Side-chain variants of a nanobody against a Bet v I/Major latex protein domain

The target is a Bet v I/Major latex protein domain-containing protein from Pentapetalae.

Target sequence: MPPSSSHISSPQNTPYKPSKHPPPPPSIIFKLGSSIMGVITYEMEVTSSIPPAKMFKASVLDADNLIPKILPQAIKNVEIIQGDGGPGTIKKIYFGEGSQFKSVTHRVDGIDKENFTYSYSIIEGDALMGILESISYEVKLVASPDGGSICKNISKYHTKDDAVIDEEQIKAGKEKASGMFKAIEAYLLANPDAY

Starting nanobody, numbered sequentially along the chain: DVQLVESGGGLVQPGGSLRLSCAASGRIPDSYTMGWFRQAPGKEREFIGAINWRGDTTYYAVSEKGRFTISRDNSKNTLYLQMNSLRPEDTAVYYCAALERVIVSSSEGGKAYWGQGTLVTVSS

Co-folded model of the target and the binder:
């Protein structure tokens, strides 16, 4: 049975559709970004009871060891291809067994241990799907008024040509990423002497 | 239990056309997207394109734009890949997949169900 009479596979100007996902948990704030000249920007905030310095150590500085330990189904292991952990470091991150994509290549773009900022990009891998040039992230941890932290994340999807991205897919993926942050929090609460 | 079965592969001459089908059985969650991948000998698996569960949004790898068209027939739970202007470098095993999401976070690779693949050979 041949496809429908339409050969249109992807309209150039397809507008974004409203999200069908349930609202995020109260500890997560998701804001829609803007799209400018092949860059689609999204912002996300996640709150935690863990102070910023401890969270930064676990979720940024030691993430390559910690995350495969606590979430092996998500991240199997991390391989350092080049660099010492600072800007310019290249990592290959292997996803857990059964994942739709095998790995991605991370480049560390910046790290500031004093101000708890971390920026990085996905520059290679099937996760870019031939429609993205790269995905860049800027992460900042700030103290919350009650002693914990707020993780502010800006993600930018650098599209090839005039590719269109379904907003619901981005939101769903970011909800999973916030789940990783909460998993790290749970580990730290259960292991108060870590970091 | 989700099963994906590809069909329609075979030998085709350069410049020819071929339509692949993927019959899905079992319950695929509404949030999943259906996609096509291929793997040439000695190369890593490569994304071709995908179509969302509603059928109203398609994604294509830039390298394949204009030659390949993805469509679905929801009444038959079937995904199609129409391939035109085939070249010898299109020779590969073609896989159908049901993807938890098209764009994954840097934190996980996403769940997928995979078919067993169907071989397409483009050769004179």
């Amino acid at each position: 049975m041949p496809p429908s009479s339409s050969h249109i596979s992807s309209p150039q100007n397809t507008p974004y559709k409203p999200s069908k996902h349930p609202p995020p948990p109260p500890s997560i704030i998701f804001k829609l970004g803007s799209s400018i000249m092949g860059v689609i920007t999204y912002e996300m905030e996640v709150t935690s009871s863990i102070p910023p310095a401890k969270m930064f150590k676990a979720s940024v500085l030691d993430a390559d060891n910690l995350i495969p330990k606590i979430l092996p189904q998500a991240i199997k292991n991390v391989e350092i291809i080049q660099g010492d952990g600072g800007p310019g470091t290249i990592k290959k991150i292997y996803f857990g067994e059964g994942s739709q994509f095998k790995s991605v290549t991370h480049r560390v773009d910046g790290i500031d241990k004093e101000n708890f900022t971390y920026s990085y990009s996905i520059i290679e891998g099937d996760a870019l799907m031939g429609i993205l040039e790269s995905i860049s992230y800027e992460v900042k941890l700030v103290a919350s008024p009650d002693g914990g932290s707020i993780c502010k994340n800006i993600s930018k999807y650098h599209t090839k040509d005039d590719a269109v991205i379904d907003e619901e897919q981005i939101k769903a993926g970011k909800e999973k990423a916030s789940g990783m942050f909460k998993a790290i929090e749970a580990y730290l609460l259960a292991n108060p002497d870590a970091y | 239990d989700v099963q994906l079965v590809e069909s329609g592969g075979g030998l085709v001459q350069p410049g020819g056309s071929l339509r692949l089908s993927c019959a899905a059985s079992g319950r695929i969650p509404d949030s999943y997207t259906m996609g096509w991948f291929r793997q040439a000998p000695g190369k890593e698996r490569e994304f071709i394109g995908a179509i969302n569960w509603r059928g109203d949004t398609t994604y294509y790898a830039v390298s394949e734009k204009g030659r390949f068209t993805i469509s679905r027939d929801n009444s038959k739970n079937t995904l199609y890949l129409q391939m035109n202007s085939l070249r010898p470098e299109d020779t590969a095993v073609y896989y159908c997949a049901a993807l938890e999401r098209v764009i994954v976070s840097s934190s996980e690779g996403g769940k997928a169900y995979w078919g067993q693949g169907t071989l397409v050979t483009v050769s004179s």

All structures and effects on binding described here are computed, and none has been measured.

The first candidate combines p.Ser106Phe and p.Lys111Tyr in the binder's CDR3. Ser106 hydrogen-bonds to target Tyr120 and rests against target Ile122, while Lys111 only grazes target Gly98 and Gln100. Predicted affinity falls sharply, and the starting sequence remains the working design. The variant cannot be placed reliably on the target. A phenyl ring may be too large for the serine's site and cannot keep its hydrogen bond, although the two edits are not separated.

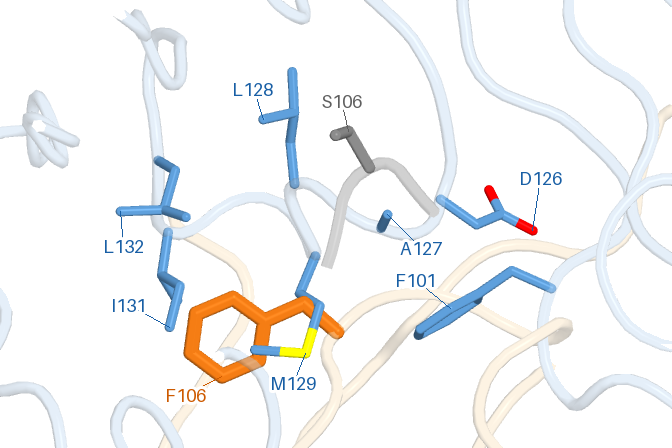
The p.Ser106Phe edit overlaid on the working design's pose, with the old side chain gray, the new one orange and target residues, including Phe101, Asp126 and Leu128, blue. The close-ups each come from a single predicted structure, whose polar contacts are dashed; the discussion ignores those that don't recur across predictions.

The second candidate carries p.Tyr59Ile in CDR2 and p.Leu99Ser in CDR3. Tyr59 lies against target Ile131 and Asp166, and Leu99 against target Gln100. The result is a large predicted loss. No dependable binding geometry emerges. Both edits shrink side chains that touch the target, so lost packing at either site is a plausible cause.

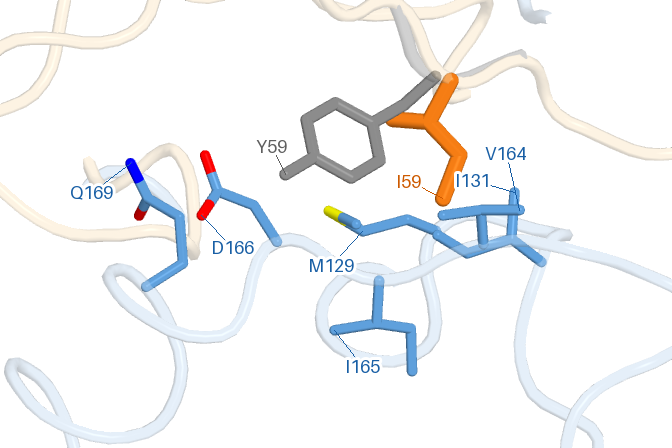
The p.Tyr59Ile edit overlaid on the working design's pose, near target Ile131, Val164 and Asp166.

Next, p.Val102Trp and p.Glu108Met alter CDR3. Val102 contacts target Met129 and Gln169, with a backbone hydrogen bond to the latter, and Glu108 lies against target Lys176. This candidate is a poorer predicted binder. Its placement is uncertain, but tryptophan may crowd the valine's site, and methionine removes a negative charge beside a lysine.

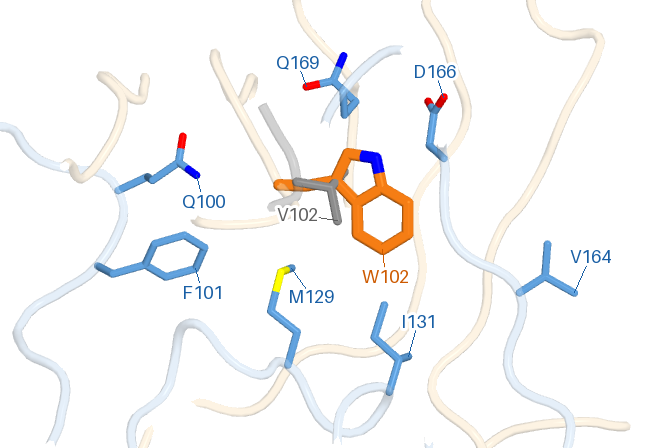
The p.Val102Trp edit with target Phe101, Met129 and Gln169.

The edit p.Glu108Asp shortens the acidic side chain that rests on target Lys176. Predicted affinity rises, and Asp108 enters the working design. The aspartate keeps that contact, adds a salt bridge to the lysine and touches target Ala74, while binder Arg101 ceases to lean on Lys176. The shorter side chain probably holds its carboxylate in a better position to pair with the positive charge.

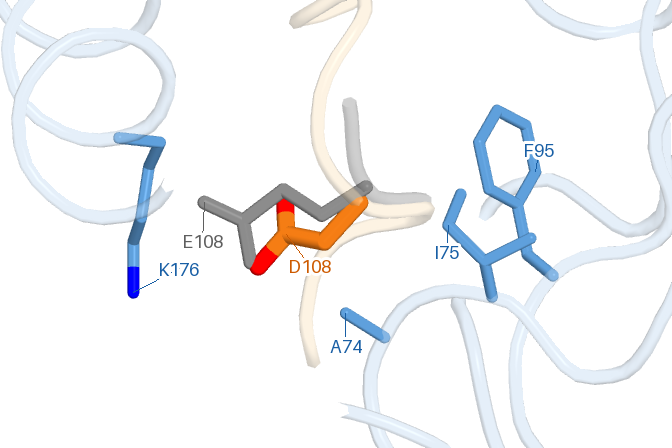
The p.Glu108Asp edit with target Ala74, Ile75, Phe95 and Lys176.

In CDR1, p.Ser31Asn is paired with p.Thr33Tyr. Ser31 has no persistent partner, whereas Thr33 hydrogen-bonds to target Gln169. Predicted affinity is essentially unchanged, and the pair is not adopted. Asn31 also finds no partner. Tyr33 lies against Gln169 and hydrogen-bonds to target Asp166, and binder Arg101 loses contact with target Ala172. Exchanging one hydrogen bond for another appears to be an even trade.

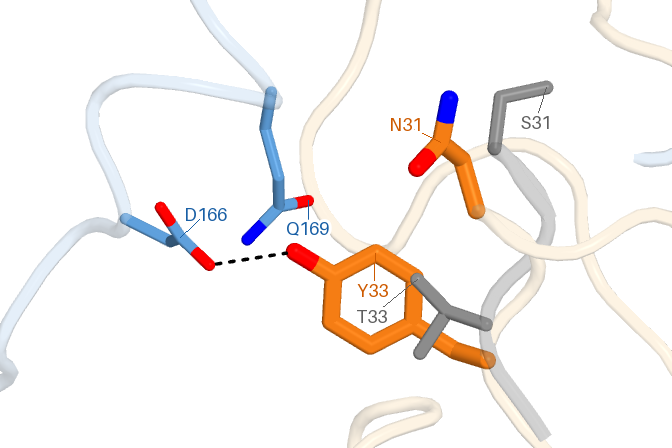
The p.Thr33Tyr and p.Ser31Asn edits with target Asp166 and Gln169.

Another candidate joins p.Thr33Ile to p.Gly110Asp. Thr33 bonds to target Gln169, and Gly110 in CDR3 shares a backbone-to-backbone hydrogen bond with target Gln100. A large predicted loss follows, with no trustworthy model of the complex. Isoleucine lacks the threonine's hydroxyl, and a side chain at position 110 may obstruct the close backbone approach that glycine allows. Either could contribute.

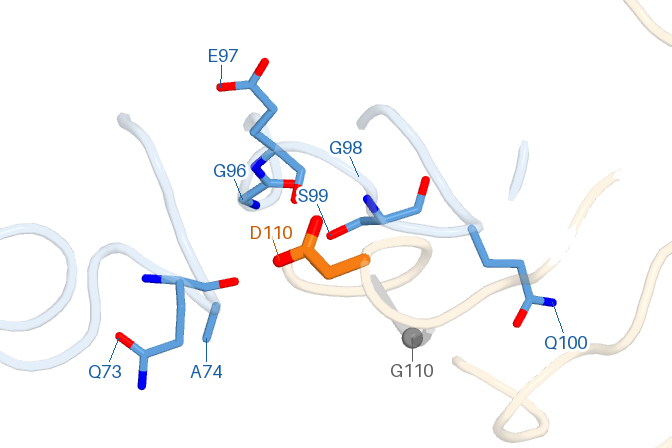
The p.Gly110Asp edit overlaid on the working design's pose, near target Glu97, Gly98, Ser99 and Gln100.

The edits p.Ser106Lys and p.Gly110His replace the serine that meets target Tyr120 and Ile122 and the glycine that bonds to target Gln100. The candidate is a far poorer predicted binder and has no well-defined position on the target. Together with the earlier edits at these sites, this suggests little room for bulk, though neither position is tested alone.

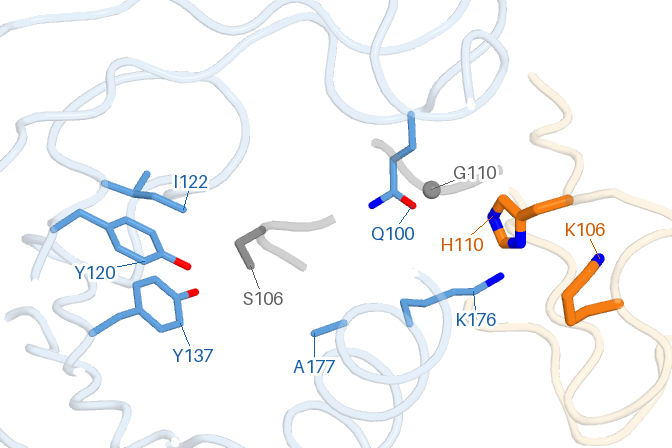
The p.Ser106Lys and p.Gly110His edits overlaid on the working design's pose, near target Gln100, Tyr120 and Ile122.

On its own, p.Ser31Asn changes a CDR1 residue with no lasting target contact. Predicted affinity stays about level, and the working design keeps serine. The asparagine likewise engages nothing, presumably because this position lies at the margin of the interface.

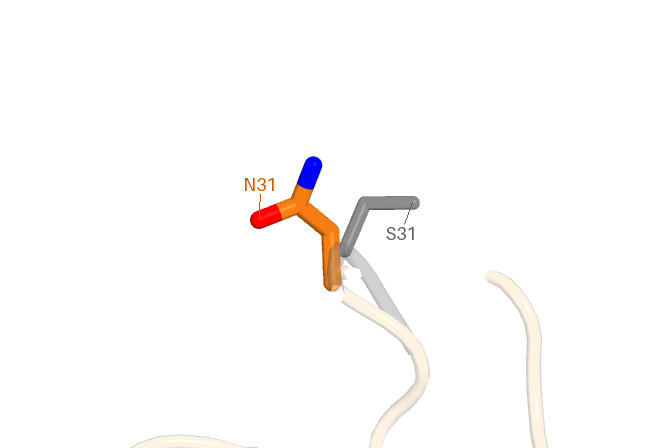
The p.Ser31Asn edit, with no target residue near enough to be drawn.

With p.Arg101Thr, the edit falls on a CDR3 residue that makes a backbone hydrogen bond to target Gln100, touches target Ala172 and sits near the like charge of target Lys176. Predicted affinity falls. Threonine keeps the backbone bond and adds a hydrogen bond to target Gln169, while binder Asp108 loses contact with target Ala74. Removing a repulsion should help, so the lost packing may matter more than the charge.

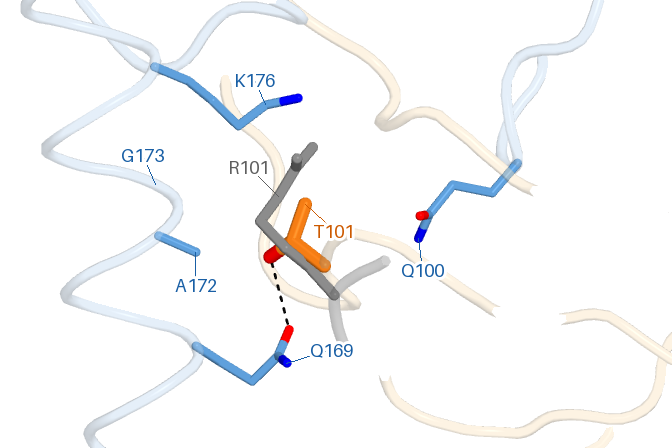
The p.Arg101Thr edit with target Gln100, Gln169, Ala172 and Lys176.

The edit p.Gly109Thr adds a side chain where the CDR3 backbone hydrogen-bonds to the backbones of target Gln100 and Phe101. It brings a predicted loss. Threonine touches target Phe95 and Phe101 and still bonds to Gln100, but the bond to Phe101 disappears, as does the contact of binder Asp108 with target Ala74. New contacts from binder Arg101 and Lys111 apparently do not make up for the disturbed backbone pairing.

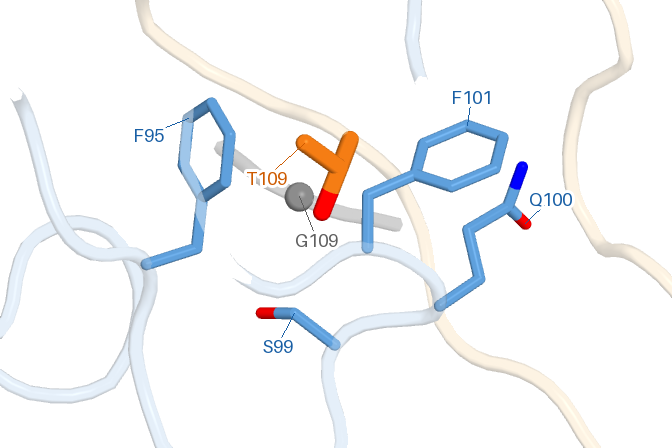
The p.Gly109Thr edit with target Phe95, Gln100 and Phe101.

The next candidate carries p.Ile103His in CDR3. Ile103 nestles among target Ile131, Leu132, Tyr157, Ile165 and Gln169, with a backbone hydrogen bond to the glutamine. The variant is a poorer predicted binder. Histidine retains only the packing against Gln169, and binder Phe47 and Val104 lose contact with target Ile131 and Phe101, respectively. A polar ring probably suits this largely hydrophobic pocket less well than an aliphatic chain.

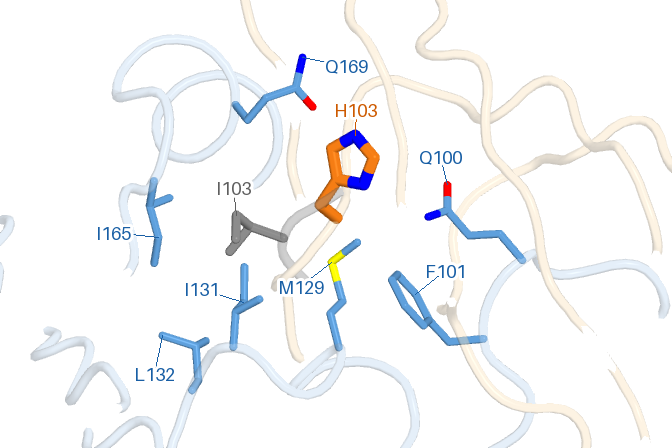
The p.Ile103His edit with target Ile131, Leu132, Ile165 and Gln169.

The pair p.Thr33Val and p.Ser105Phe alters the threonine bonded to target Gln169 and a CDR3 serine lying against target Gly173. Predicted affinity falls. Valine touches Gln169 without a hydrogen bond, and phenylalanine only brushes target Phe95 and Tyr137. Binder Ser31 and Glu44 gain polar contacts, but binder Arg101, Val104 and Asp108 each lose packing. The ring may displace CDR3, although the missing hydroxyl at position 33 could also matter.

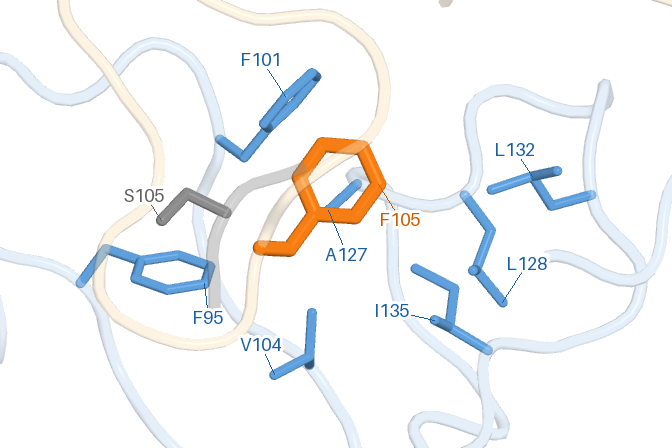
The p.Ser105Phe edit with target Phe95, Phe101, Leu132 and Ile135.

The edit p.Thr33Tyr is now combined with p.Asn52Arg in CDR2. Thr33 hydrogen-bonds to target Gln169, and Asn52 scarcely reaches target Asp166. The result is a predicted gain, and both edits join Asp108 in the working design. Arg52 forms a salt bridge with Asp166, while Tyr33 hydrogen-bonds to the same aspartate and lies against it and Gln169. Binder Tyr59 gains a hydrogen bond to the backbone of target Val164, and binder Glu100 trades its salt bridge with target Lys176 for a backbone bond to Gln169. Since Tyr33 made little difference earlier, the new charge pair is the likely source of the gain, though it may need the tyrosine beside it.

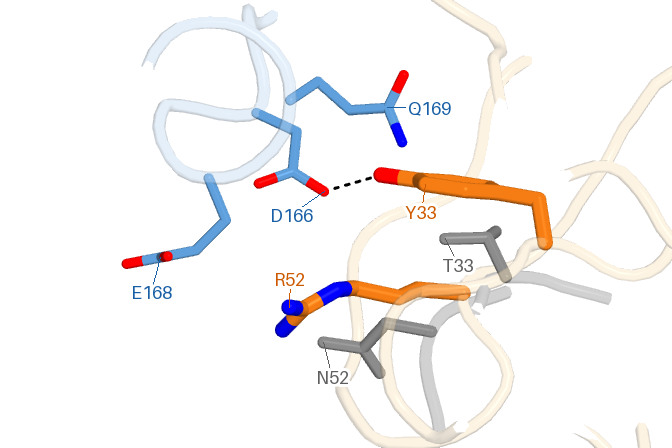
The p.Thr33Tyr and p.Asn52Arg edits with target Asp166, Glu168 and Gln169.

Near the end of CDR3, p.Ala112Arg replaces a small residue resting on target Gln100. Predicted affinity falls relative to the new working design. Arginine keeps the contact and bonds to the Gln100 backbone, but framework Phe37 of the binder parts from target Met129. Accommodating the long side chain may cost this hydrophobic contact.

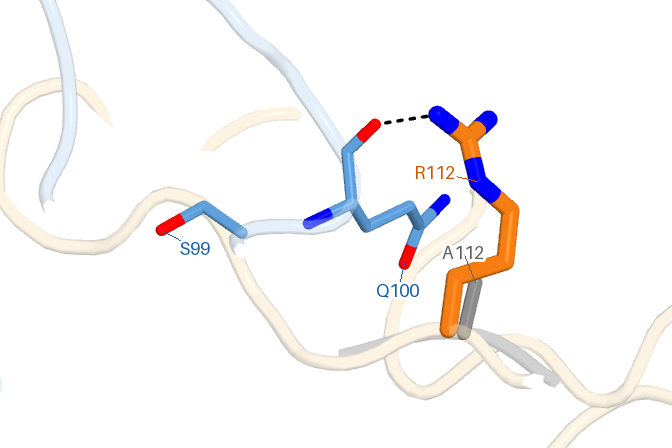
The p.Ala112Arg edit with target Ser99 and Gln100.

The edit p.Leu99Gln puts an amide in place of the leucine that lies against target Gln100. The predicted loss is large, and the binder can no longer be positioned with confidence. As the candidate containing Ser99 fares similarly, a hydrophobic residue here probably supports the contact or the shape of CDR3 itself.

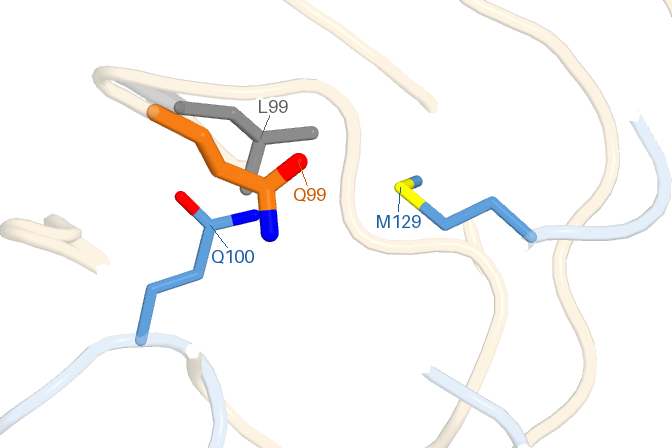
The p.Leu99Gln edit overlaid on the working design's pose, near target Gln100 and Met129.

With p.Ala112Gln, the alanine against target Gln100 becomes a longer, neutral residue. This candidate is a poorer predicted binder. Glutamine bonds to the backbones of target Gly98 and Ser99, and binder Glu100 regains its salt bridge. However, binder Phe37 again loses target Met129, and binder Tyr59 loses contacts with target Val164 and Asp166. The parallel with arginine suggests that length at position 112, whatever the charge, shifts the binder unfavorably.

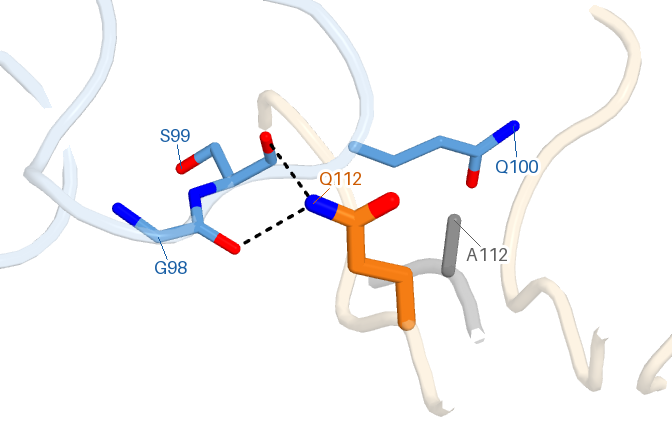
The p.Ala112Gln edit with target Gly98, Ser99 and Gln100.

Another candidate combines p.Tyr59Trp and p.Ile103Leu. Tyr59 touches target Ile131 and Val164 and bonds to the backbones of Val164 and Asp166, while Ile103 contacts target Leu132, Tyr157 and Gln169. The outcome is a predicted loss. Tryptophan merely rests on Asp166, and leucine gives up Tyr157 while gaining target Ile165 and Ile170. Binder Arg101 also approaches the like charge of target Lys176. The lost tyrosine hydrogen bonds are a plausible cause, but the leucine cannot be excluded.

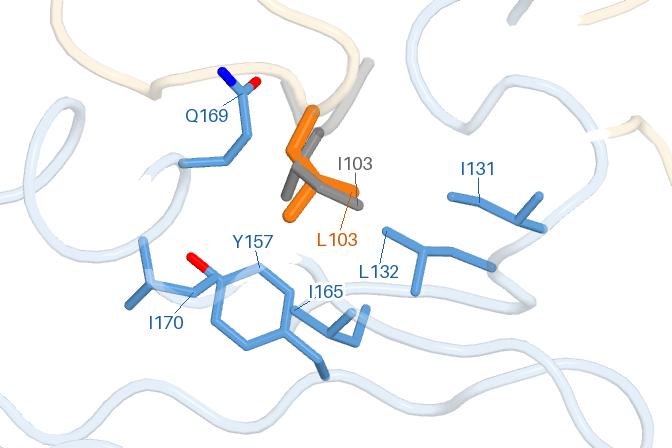
The p.Ile103Leu edit with target Leu132, Tyr157, Ile165 and Ile170.

The edit p.Val102Tyr enlarges the residue that contacts target Met129 and Gln169. Predicted affinity is about the same, so valine stays. Tyrosine leaves Met129, lies against target Ile131, Asp166 and Gln169, and hydrogen-bonds to the latter two. Meanwhile, binder Tyr59 shifts its packing and loses its bonds to the target backbone. The two tyrosines seem to compete for one patch, so that gains and losses cancel.

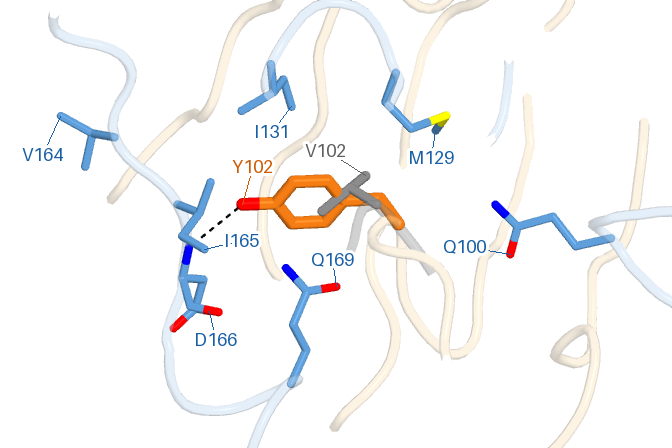
The p.Val102Tyr edit with target Met129, Ile131, Asp166 and Gln169.

The best design of the series carries p.Thr33Tyr, p.Asn52Arg and p.Glu108Asp. It is a far better predicted binder than the starting nanobody, and its interface is modelled with moderate confidence.

Final sequence: DVQLVESGGGLVQPGGSLRLSCAASGRIPDSYYMGWFRQAPGKEREFIGAIRWRGDTTYYAVSEKGRFTISRDNSKNTLYLQMNSLRPEDTAVYYCAALERVIVSSSDGGKAYWGQGTLVTVSS

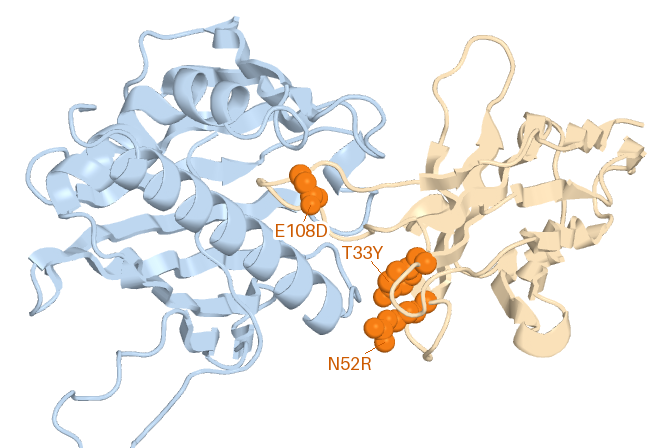
The whole final complex, with the target pale blue, the binder pale orange and the side chains that differ from the start as orange spheres.

The predictions favor a binder that complements two charges on the target: a short acidic side chain at binder position 108 for target Lys176, and Arg52 together with Tyr33 for target Asp166. CDR3 carries most of the remaining interface. There the models prefer hydrophobic Leu99 against target Gln100, aliphatic Ile103 beside target Leu132 and Tyr157, arginine over threonine at 101, glycine at 109 for backbone pairing, and a small alanine at 112. Paired edits suggest, less firmly, keeping binder Tyr59 for its hydrogen bonds and Ser105, Ser106 and Gly110 for their small size. Asparagine at 31 and tyrosine at 102 are tolerated without predicted benefit. The predictions argue against polar replacements at 99 and 103 and against added bulk at the small CDR3 residues, where new contacts tend to come at the expense of existing packing and backbone bonds.